The target was the host cell attachment protein from Sphingopyxis sp. Root1497, possibly a single domain of it: MQLPHGAHVAVADGERFVLFRNDGDAAIINLVDAVSPEVETSNRSGASPEVRDLDERGHAAGVAALLNKRVLDNDIEKLLIVADPHTLGVMRGHYHGELEKRLIGEIAKTLTNADTAQIEQAISAA

The starting binder was a nanobody, numbered sequentially along its chain: QVQLVESGGGLVQPGRSLRLSCAASGYSISGFKMAWYRQAPGKQRELVASITILGLTDYADSVKGRFTISRDNGKNTVYLQMNSLKPEDTAVYYCNVPFNNYWGQGTQVTVSS

The predicted pose of the binder on its target:
């Protein structure tokens, strides 16, 4: 896809979140680390699968709420979200209408461990 | 290879209706906003309607209340229901994924007595 200059890219999974901004143009993507707000999470190491699933849903909801706030503050004008299908499913339940208007796409991939070049390649190929 | 194929255009009298379809292949529309554009002779291509990933719609003022955009992600297809057609709606209609450079050939809509 063509990612506009200044578009934000949120990369998330059940435990992690990173926010980027495209300082490149639509033809040549150049992601730079945007100031990533802290997401309130509870990570319980060694917990049962049920407790870990609740923690992951809480994290996904927290990411969506944080992105909602940035959008409503006009800090994000165009947004691409990259996350695994489970995280996306939870986040979609929490999108503000203004976030939905500014959402240019979703990429259903786990890329929180990927380097910036791999993320740029995945966006270009979408 | 991505393809967008528009269909459902034709010649109709003012006040009549048409339903346009846009079938996508080689590309899943479910993760992306979709839009309809039109281009009348001698004019620039203009946005007519858009629909978000979750179904939020927006319309050009000239078509509000007459046109309805919808999507069927299961059929990988976007629709434009055009009611109460007017001569000024005469144009070639294109579907597009915003922020992608893929365009179909378009479908001609002609509204004339």
């Amino acid at each position: 896809m063509q990612l506009p200059h200044g578009a934000h890219v949120a990369v998330a999974d059940g435990e992690r979140f990173v926010l980027f901004r495209n300082d490149g143009d639509a033809a040549i993507i150049n992601l730079v680390d945007a100031v990533s707000p802290e997401v309130e999470t509870s990570n319980r190491s060694g917990a049962s699968p049920e407790v870990r699933d609740l923690d992951e849903r809480g994290h996904a909801a927290g990411v969506a709420a944080l992105l909602n706030k940035r959008v409503l503050d006009n800090d994000i004008e165009k947004l691409l979200i990259v996350a695994d299908p489970h995280t996306l499913g939870v986040m979609r339940g929490h999108y503000h209408g203004e976030l939905e208007k500014r959402l240019i796409g979703e990429i259903a991939k786990t890329l929180t461990n990927a380097d910036t070049a791999q993320i740029e390649q995945a966006i270009s190929a979408a | 290879q991505v393809q967008l194929v528009e269909s459902g255009g034709g010649l109709v009298q003012p006040g009549r209706s048409l339903r346009l379809s846009c079938a996508a292949s080689g590309y899943s529309i479910s993760g992306f906003k979709m839009a309809w554009y039109r281009q009348a002779p001698g004019k620039q291509r203009e946005l007519v309607a858009s629909i978000t990933i979750l179904g939020l719609t927006d319309y050009a003022d000239s078509v509000k209340g007459r046109f309805t955009i919808s999507r069927d992600n299961g059929k990988n297809t976007v629709y434009l229901q055009m009611n109460s057609l007017k001569p000024e709606d005469t144009a070639v209609y294109y579907c597009n994924v915003p922020f992608n450079n893929y365009w179909g050939q378009g479908t001609q809509v002609t509204v004339s007595s």

All structures and binding outcomes described here were computed, and none were measured.

## Mutant 1: Y27W

Y27, in the binder's CDR1, only grazed target A126. The Y27W change was predicted to decrease affinity sharply. The mutant could not be placed reliably on the target. Tryptophan may have been too bulky for the loop, although so faint an original contact hardly explained the loss.

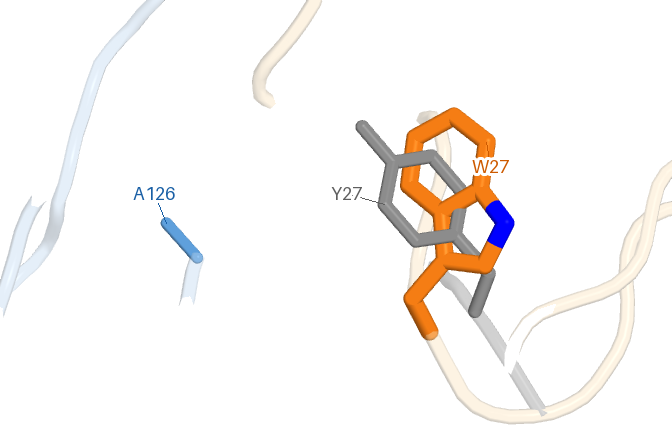
Y27W near target A126, with the old side chain in gray, the new one in orange and target residues in blue. Each close-up shows one of several predicted models, with close polar atoms joined by dashes; the text follows the consensus of the predictions, so the two can differ.

## Mutant 2: G31A and F32M

In CDR1, G31 formed a hydrogen bond with target E106, backbone to backbone, while F32 rested against target M1 and G105. In the prediction, G31A and F32M together likely made a much looser binder. No dependable binding geometry emerged, and the effects of the added methyl group and the lost ring could not be separated.

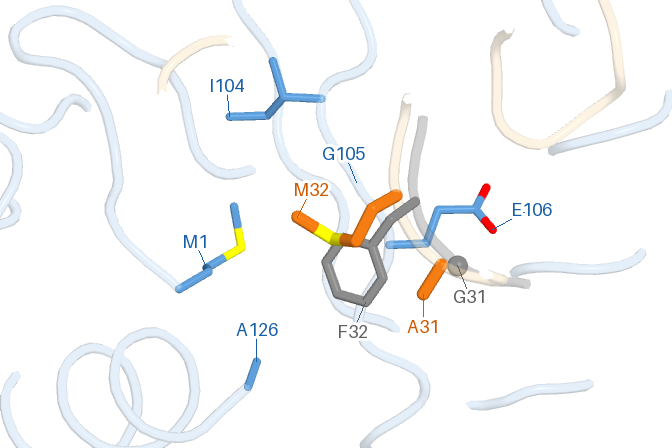
G31A and F32M with target M1, I104, G105, E106 and A126.

## Mutant 3: T52K

T52, in CDR2, lay against target E100 and hydrogen-bonded to it. The model indicated that T52K greatly weakened the interface. The mutant's placement was uncertain. Although lysine complements glutamate in charge, its long chain probably could not reproduce the close fit of threonine and its hydroxyl.

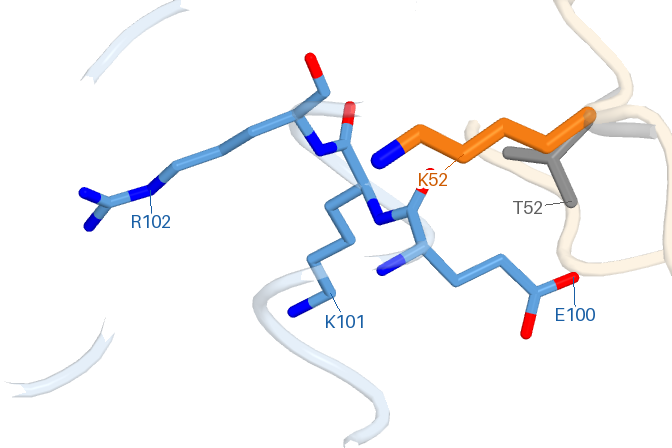
T52K laid onto the parent's pose, near target E100, K101 and R102.

## Mutant 4: F99P

F99, in CDR3, contacted target P4, K78 and I104, and its backbone hydrogen-bonded to that of target Q2. With F99P, the predicted association seemed to deteriorate severely. No convincing complex was obtained. Proline lacks both the aromatic ring and a backbone NH, so it plausibly disrupted packing and backbone pairing at once.

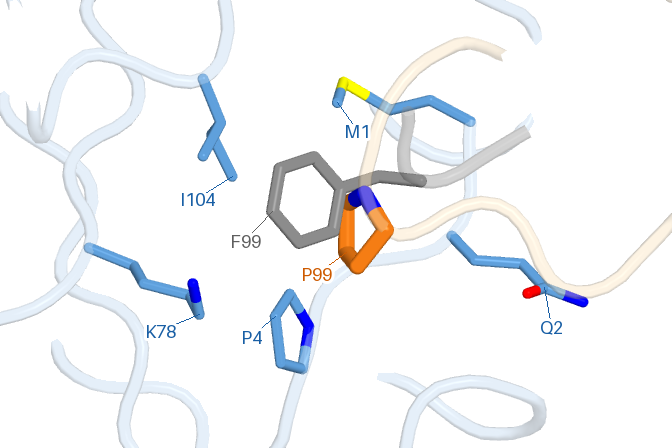
F99P with target M1, Q2, P4, K78 and I104.

## Mutant 5: G31N

G31N added a small polar side chain where the binder's backbone paired with target E106. The change left predicted affinity about the same, and was not kept.

N31 preserved the backbone bond, showing that glycine was not required for it. Binder K33 gained a hydrogen bond to the backbone of target K101, while the binder's L54, F99 and N100 lost their contacts with target Y95, Q2 and M1, respectively. These shifts may have roughly cancelled.

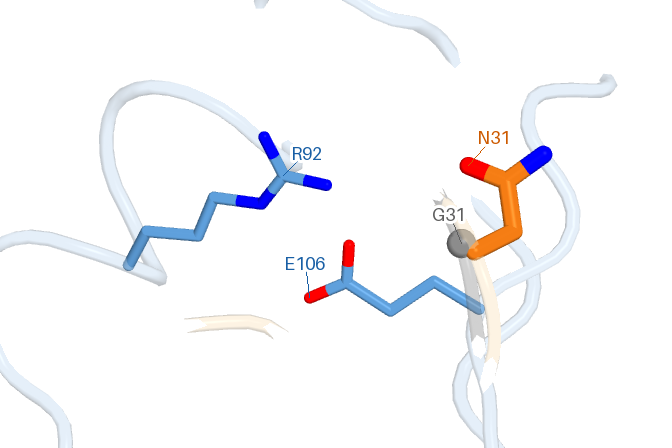
G31N with target R92 and E106.

## Mutant 6: N100L

Binder N100, in CDR3, leaned against target M1. N100L likely made the binder looser than the parent sequence, according to the prediction. The mutant found no well-defined position on the target. Despite the neighboring methionine, a branched hydrocarbon apparently suited this site less well than a polar amide.

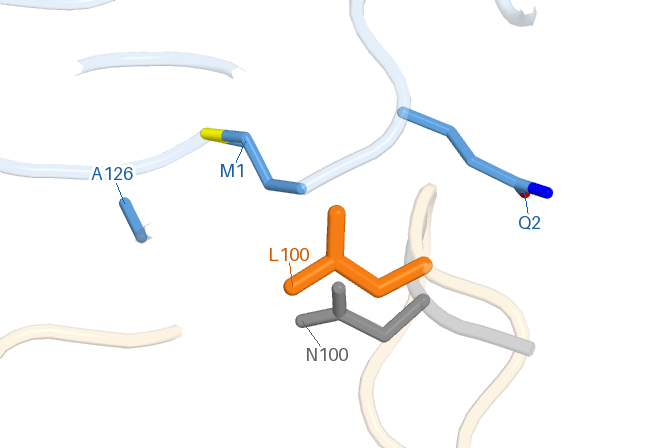
N100L laid onto the parent's pose, near target M1, Q2 and A126.

## Mutant 7: F32R and L54K

Binder F32 touched target M1 and G105. L54, in CDR2, lay against target R92, Y95 and E100, and its backbone hydrogen-bonded to E100. The model indicated that F32R and L54K together strengthened the interface, and this mutant became the parent sequence.

R32 still touched M1. K54 retained the contacts with E100 and added a hydrogen bond to the backbone of target R92. Binder N100 exchanged its M1 contact for a hydrogen bond to the backbone of target A126. Arginine and lysine combine a hydrocarbon stem with a hydrogen-bonding tip, which may have suited this partly polar surface, but neither mutation could be credited alone.

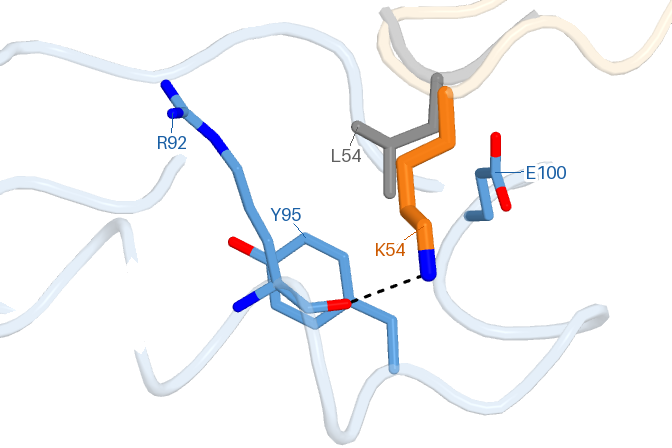
L54K with target R92, Y95 and E100.

## Mutant 8: F99L and N100Y

Binder F99 contacted target Q2, P4, K78 and I104, and its neighbor N100 hydrogen-bonded to the backbone of target A126. With F99L and N100Y, the modelled association seemed to deteriorate.

L99 touched target L80 and I104 but lost Q2, P4 and K78. Y100 kept the A126 bond and lay against both M1 and A126, while binder K33 gained contacts with target K101 and I104. The additions perhaps failed to replace what phenylalanine had supplied, though either mutation could have been responsible.

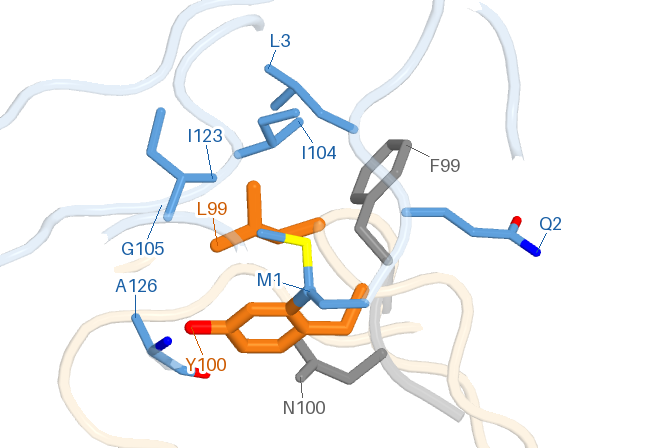
F99L and N100Y with target M1, Q2, L3, I104, G105, I123 and A126.

## Mutant 9: R32N and T52I

Binder R32 touched target M1, and T52 hydrogen-bonded to target E100. The R32N and T52I changes were predicted to decrease affinity substantially. The complex could not be modelled with confidence. Isoleucine removed the hydroxyl available to E100 and asparagine shortened the reach toward M1, so either or both might have mattered.

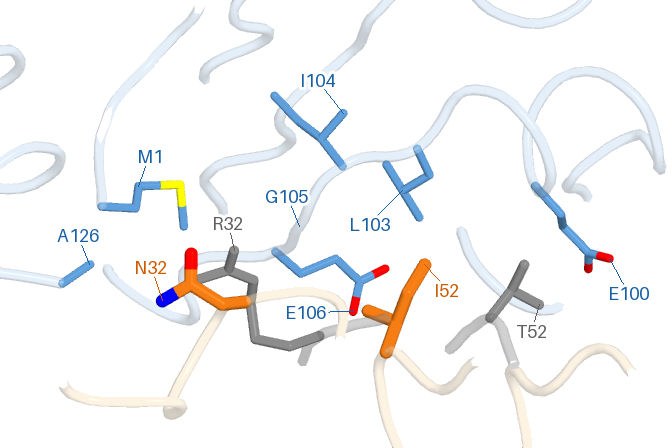
R32N and T52I with target M1, E100, L103, I104, G105, E106 and A126.

## Mutant 10: N100D

N100D put a negative charge on the binder residue that hydrogen-bonded to the backbone of target A126. It likely made a far looser binder in the prediction. No reliable pose was found. Aspartate cannot donate a hydrogen bond as asparagine does, and it may also have been repelled by the carboxylate at A126, the end of the modelled chain.

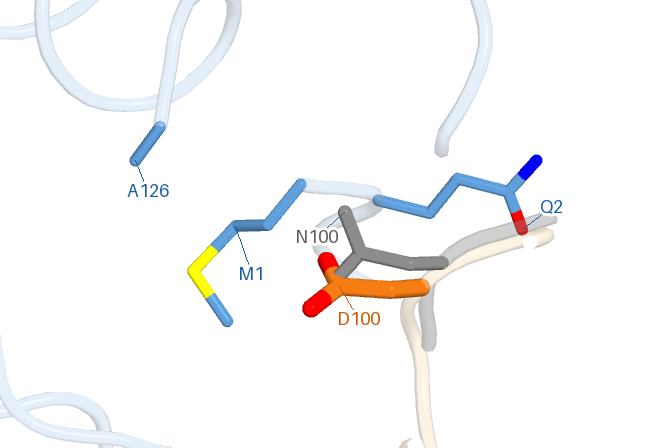
N100D with target M1, Q2 and A126.

## Mutant 11: I53P

I53, in CDR2, nestled against target L103, G105 and E106. The model indicated that I53P weakened the interface. P53 made only glancing contact with L103 and E106 and none with G105. Its compact ring probably could not cover the surface that isoleucine had filled.

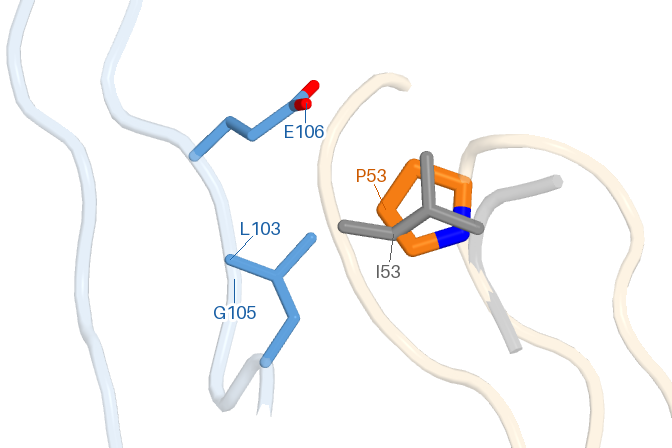
I53P with target L103, G105 and E106.

## Mutant 12: N100S

N100S shortened the CDR3 residue that hydrogen-bonded to the backbone of target A126. With this mutation, the predicted association seemed to improve, and the mutant became the parent sequence.

S100 gave up the A126 bond and instead bonded through its own backbone to target Q2. A small, neutral, polar side chain may have let the loop settle more comfortably against the start of the target chain.

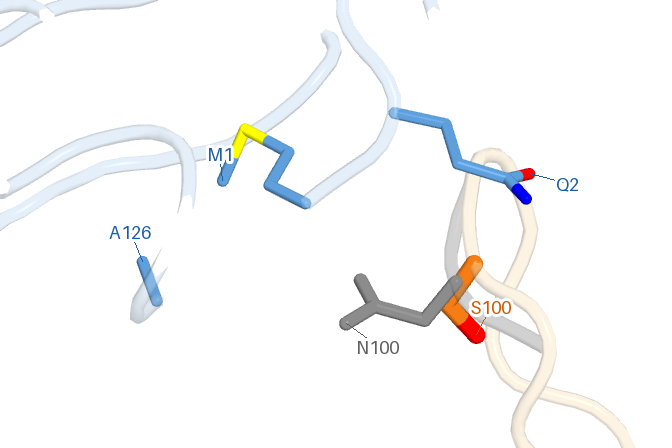
N100S with target M1, Q2 and A126.

## Mutant 13: R32F and L56S

Binder R32 contacted target M1, while L56, in CDR2, lay across target E100 and K101. Together, R32F and L56S were predicted to decrease affinity markedly.

The mutant had no trustworthy placement. Phenylalanine had been accommodated at position 32 in the starting design, which cast some suspicion on the loss of leucine's cover over the stems of E100 and K101. The paired mutations left that inference untested.

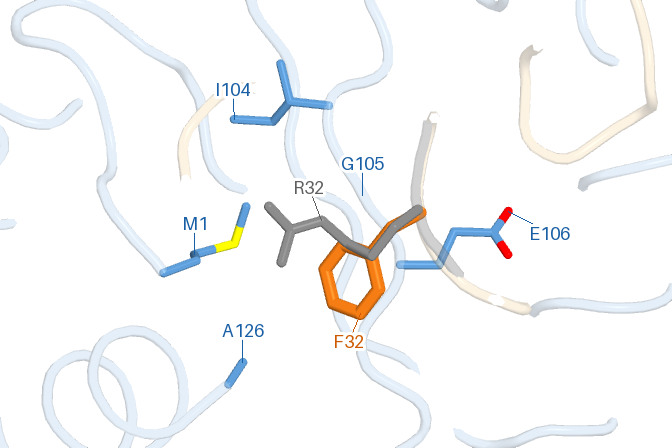
R32F with target M1, I104, G105, E106 and A126.

## Mutant 14: Y27L

Y27L removed the aromatic ring from the CDR1 residue that brushed target A126. In the prediction, it likely made the binder neither tighter nor looser, and the parent sequence was retained. L27 made no persistent contact with the target, suggesting that the touch on A126 was dispensable.

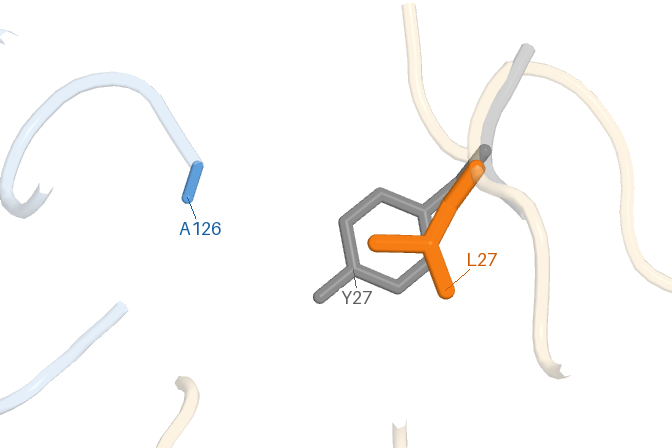
Y27L near target A126.

## Mutant 15: F99V

Binder F99 spanned target P4, K78 and I104 and paired with the backbone of Q2. The model indicated that F99V weakened the interface severely.

V99 kept the Q2 bond and touched target M1 and I104, but no longer reached P4 or K78. Elsewhere, binder R32 gained a hydrogen bond to the backbone of target E106, and K54 met target Y95. Since the backbone pairing survived, the missing reach of the aromatic ring was the likelier cause, consistent with the proline and leucine mutants.

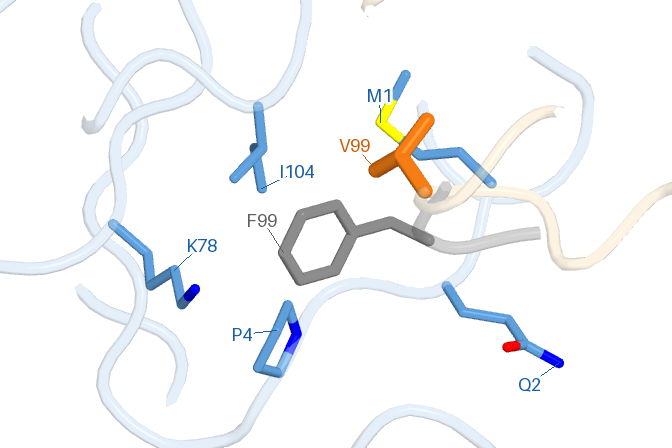
F99V with target M1, Q2, P4, K78 and I104.

## Mutant 16: Y27F

Y27F removed only the hydroxyl from the binder tyrosine that skimmed target A126. The modelled association seemed to deteriorate. F27 had no lasting target contact, but neither had the tolerated leucine, so the contacts did not explain the difference.

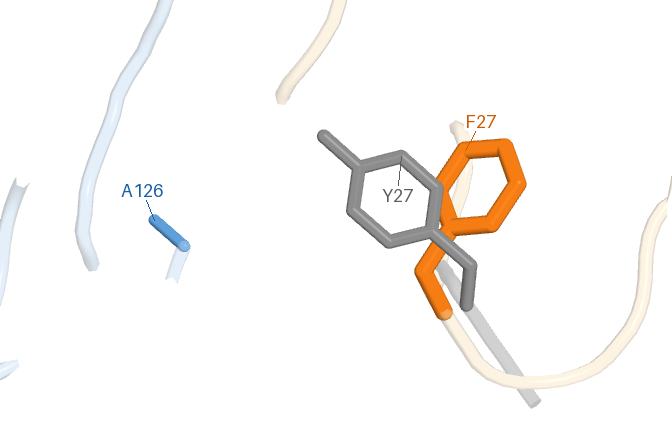
Y27F near target A126.

## Mutant 17: G31Y

Binder G31 paired with the backbone of target E106 and had no side chain to contribute. The G31Y change was predicted to increase affinity, and the mutant became the parent sequence.

Y31 preserved the backbone bond and lay against target E106 and A108. The backbone of binder S30 gained a hydrogen bond to target R92, and binder N101 gained one to target Q2, while K54 lost its backbone bond to target E100. The broad ring probably helped by covering a stretch of target strand against which asparagine had not packed.

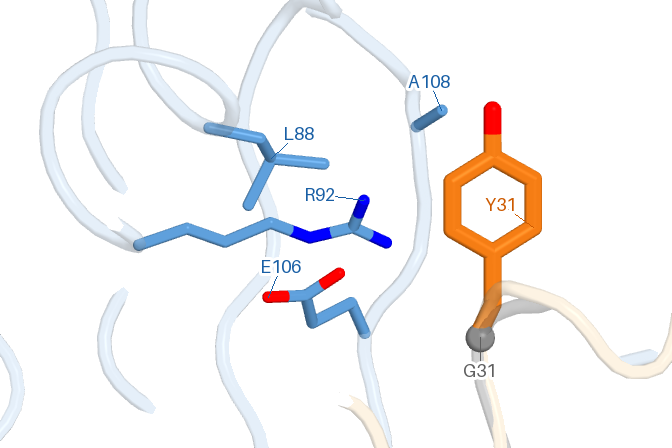
G31Y with target L88, R92, E106 and A108.

## Mutant 18: R32W and S100Q

In this parent, binder R32 touched target M1 and hydrogen-bonded to the backbone of I104, while the backbone of S100 bonded to target Q2. R32W and S100Q together likely made a much looser binder, as modelled.

W32 spread over target M1, L80, I104, G105, I107 and A126, but lacked arginine's hydrogen bond. Q100 touched M1 and lost the Q2 bond, while binder K54 regained its backbone bond to target E100. The wider packing apparently did not compensate for lost polar contacts or added bulk, although the two mutations could not be judged separately.

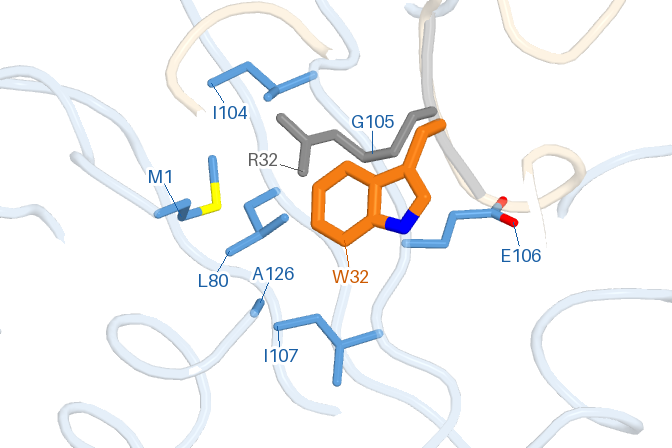
R32W with target M1, L80, I104, G105, E106, I107 and A126.

## The resulting design

Mutant 17 was the best design, carrying G31Y, F32R, L54K and N100S. Its interface was modelled with confidence, and it was predicted to bind far better than the starting nanobody.

Its sequence was: QVQLVESGGGLVQPGRSLRLSCAASGYSISYRKMAWYRQAPGKQRELVASITIKGLTDYADSVKGRFTISRDNGKNTVYLQMNSLKPEDTAVYYCNVPFSNYWGQGTQVTVSS

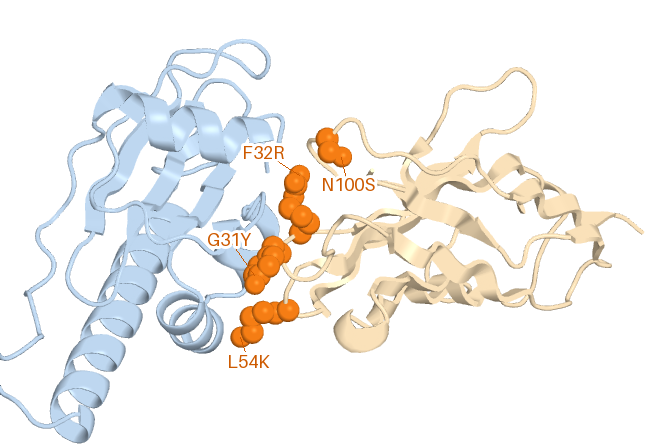
The whole final complex, with the target in pale blue, the binder in pale orange and side chains that differ from the start as orange spheres.

## What the predictions favored

The predictions favored a binder that gripped the target's N-terminal residues and the stretch from R92 to A108 with both backbone hydrogen bonds and well-fitted side chains. In CDR1, they favored tyrosine at 31, covering target E106 and A108 while keeping the backbone pairing. Arginine at 32 and lysine at 54, introduced together, offered long side chains that could pack and also bond to the target backbone at I104 and R92, respectively.

In CDR2, the preferred arrangement kept the small hydroxyl-bearing T52 at target E100, the branched hydrophobic I53 against L103, G105 and E106 and, less certainly, L56 over E100 and K101. In CDR3, it kept the aromatic F99 across target P4, K78 and I104, followed by a small neutral serine at 100, whose backbone joined binder N101 in engaging target Q2.

The predictions argued against smaller side chains at binder position 99, proline at 53 or 99, lysine at 52, and leucine or aspartate at 100. Peripheral position 27 tolerated leucine but not tryptophan or phenylalanine. Extra contacts did not by themselves improve predicted binding, and the mutants that gained them while losing F99's ring or the hydrogen bonds at 32 and 100 fared worse.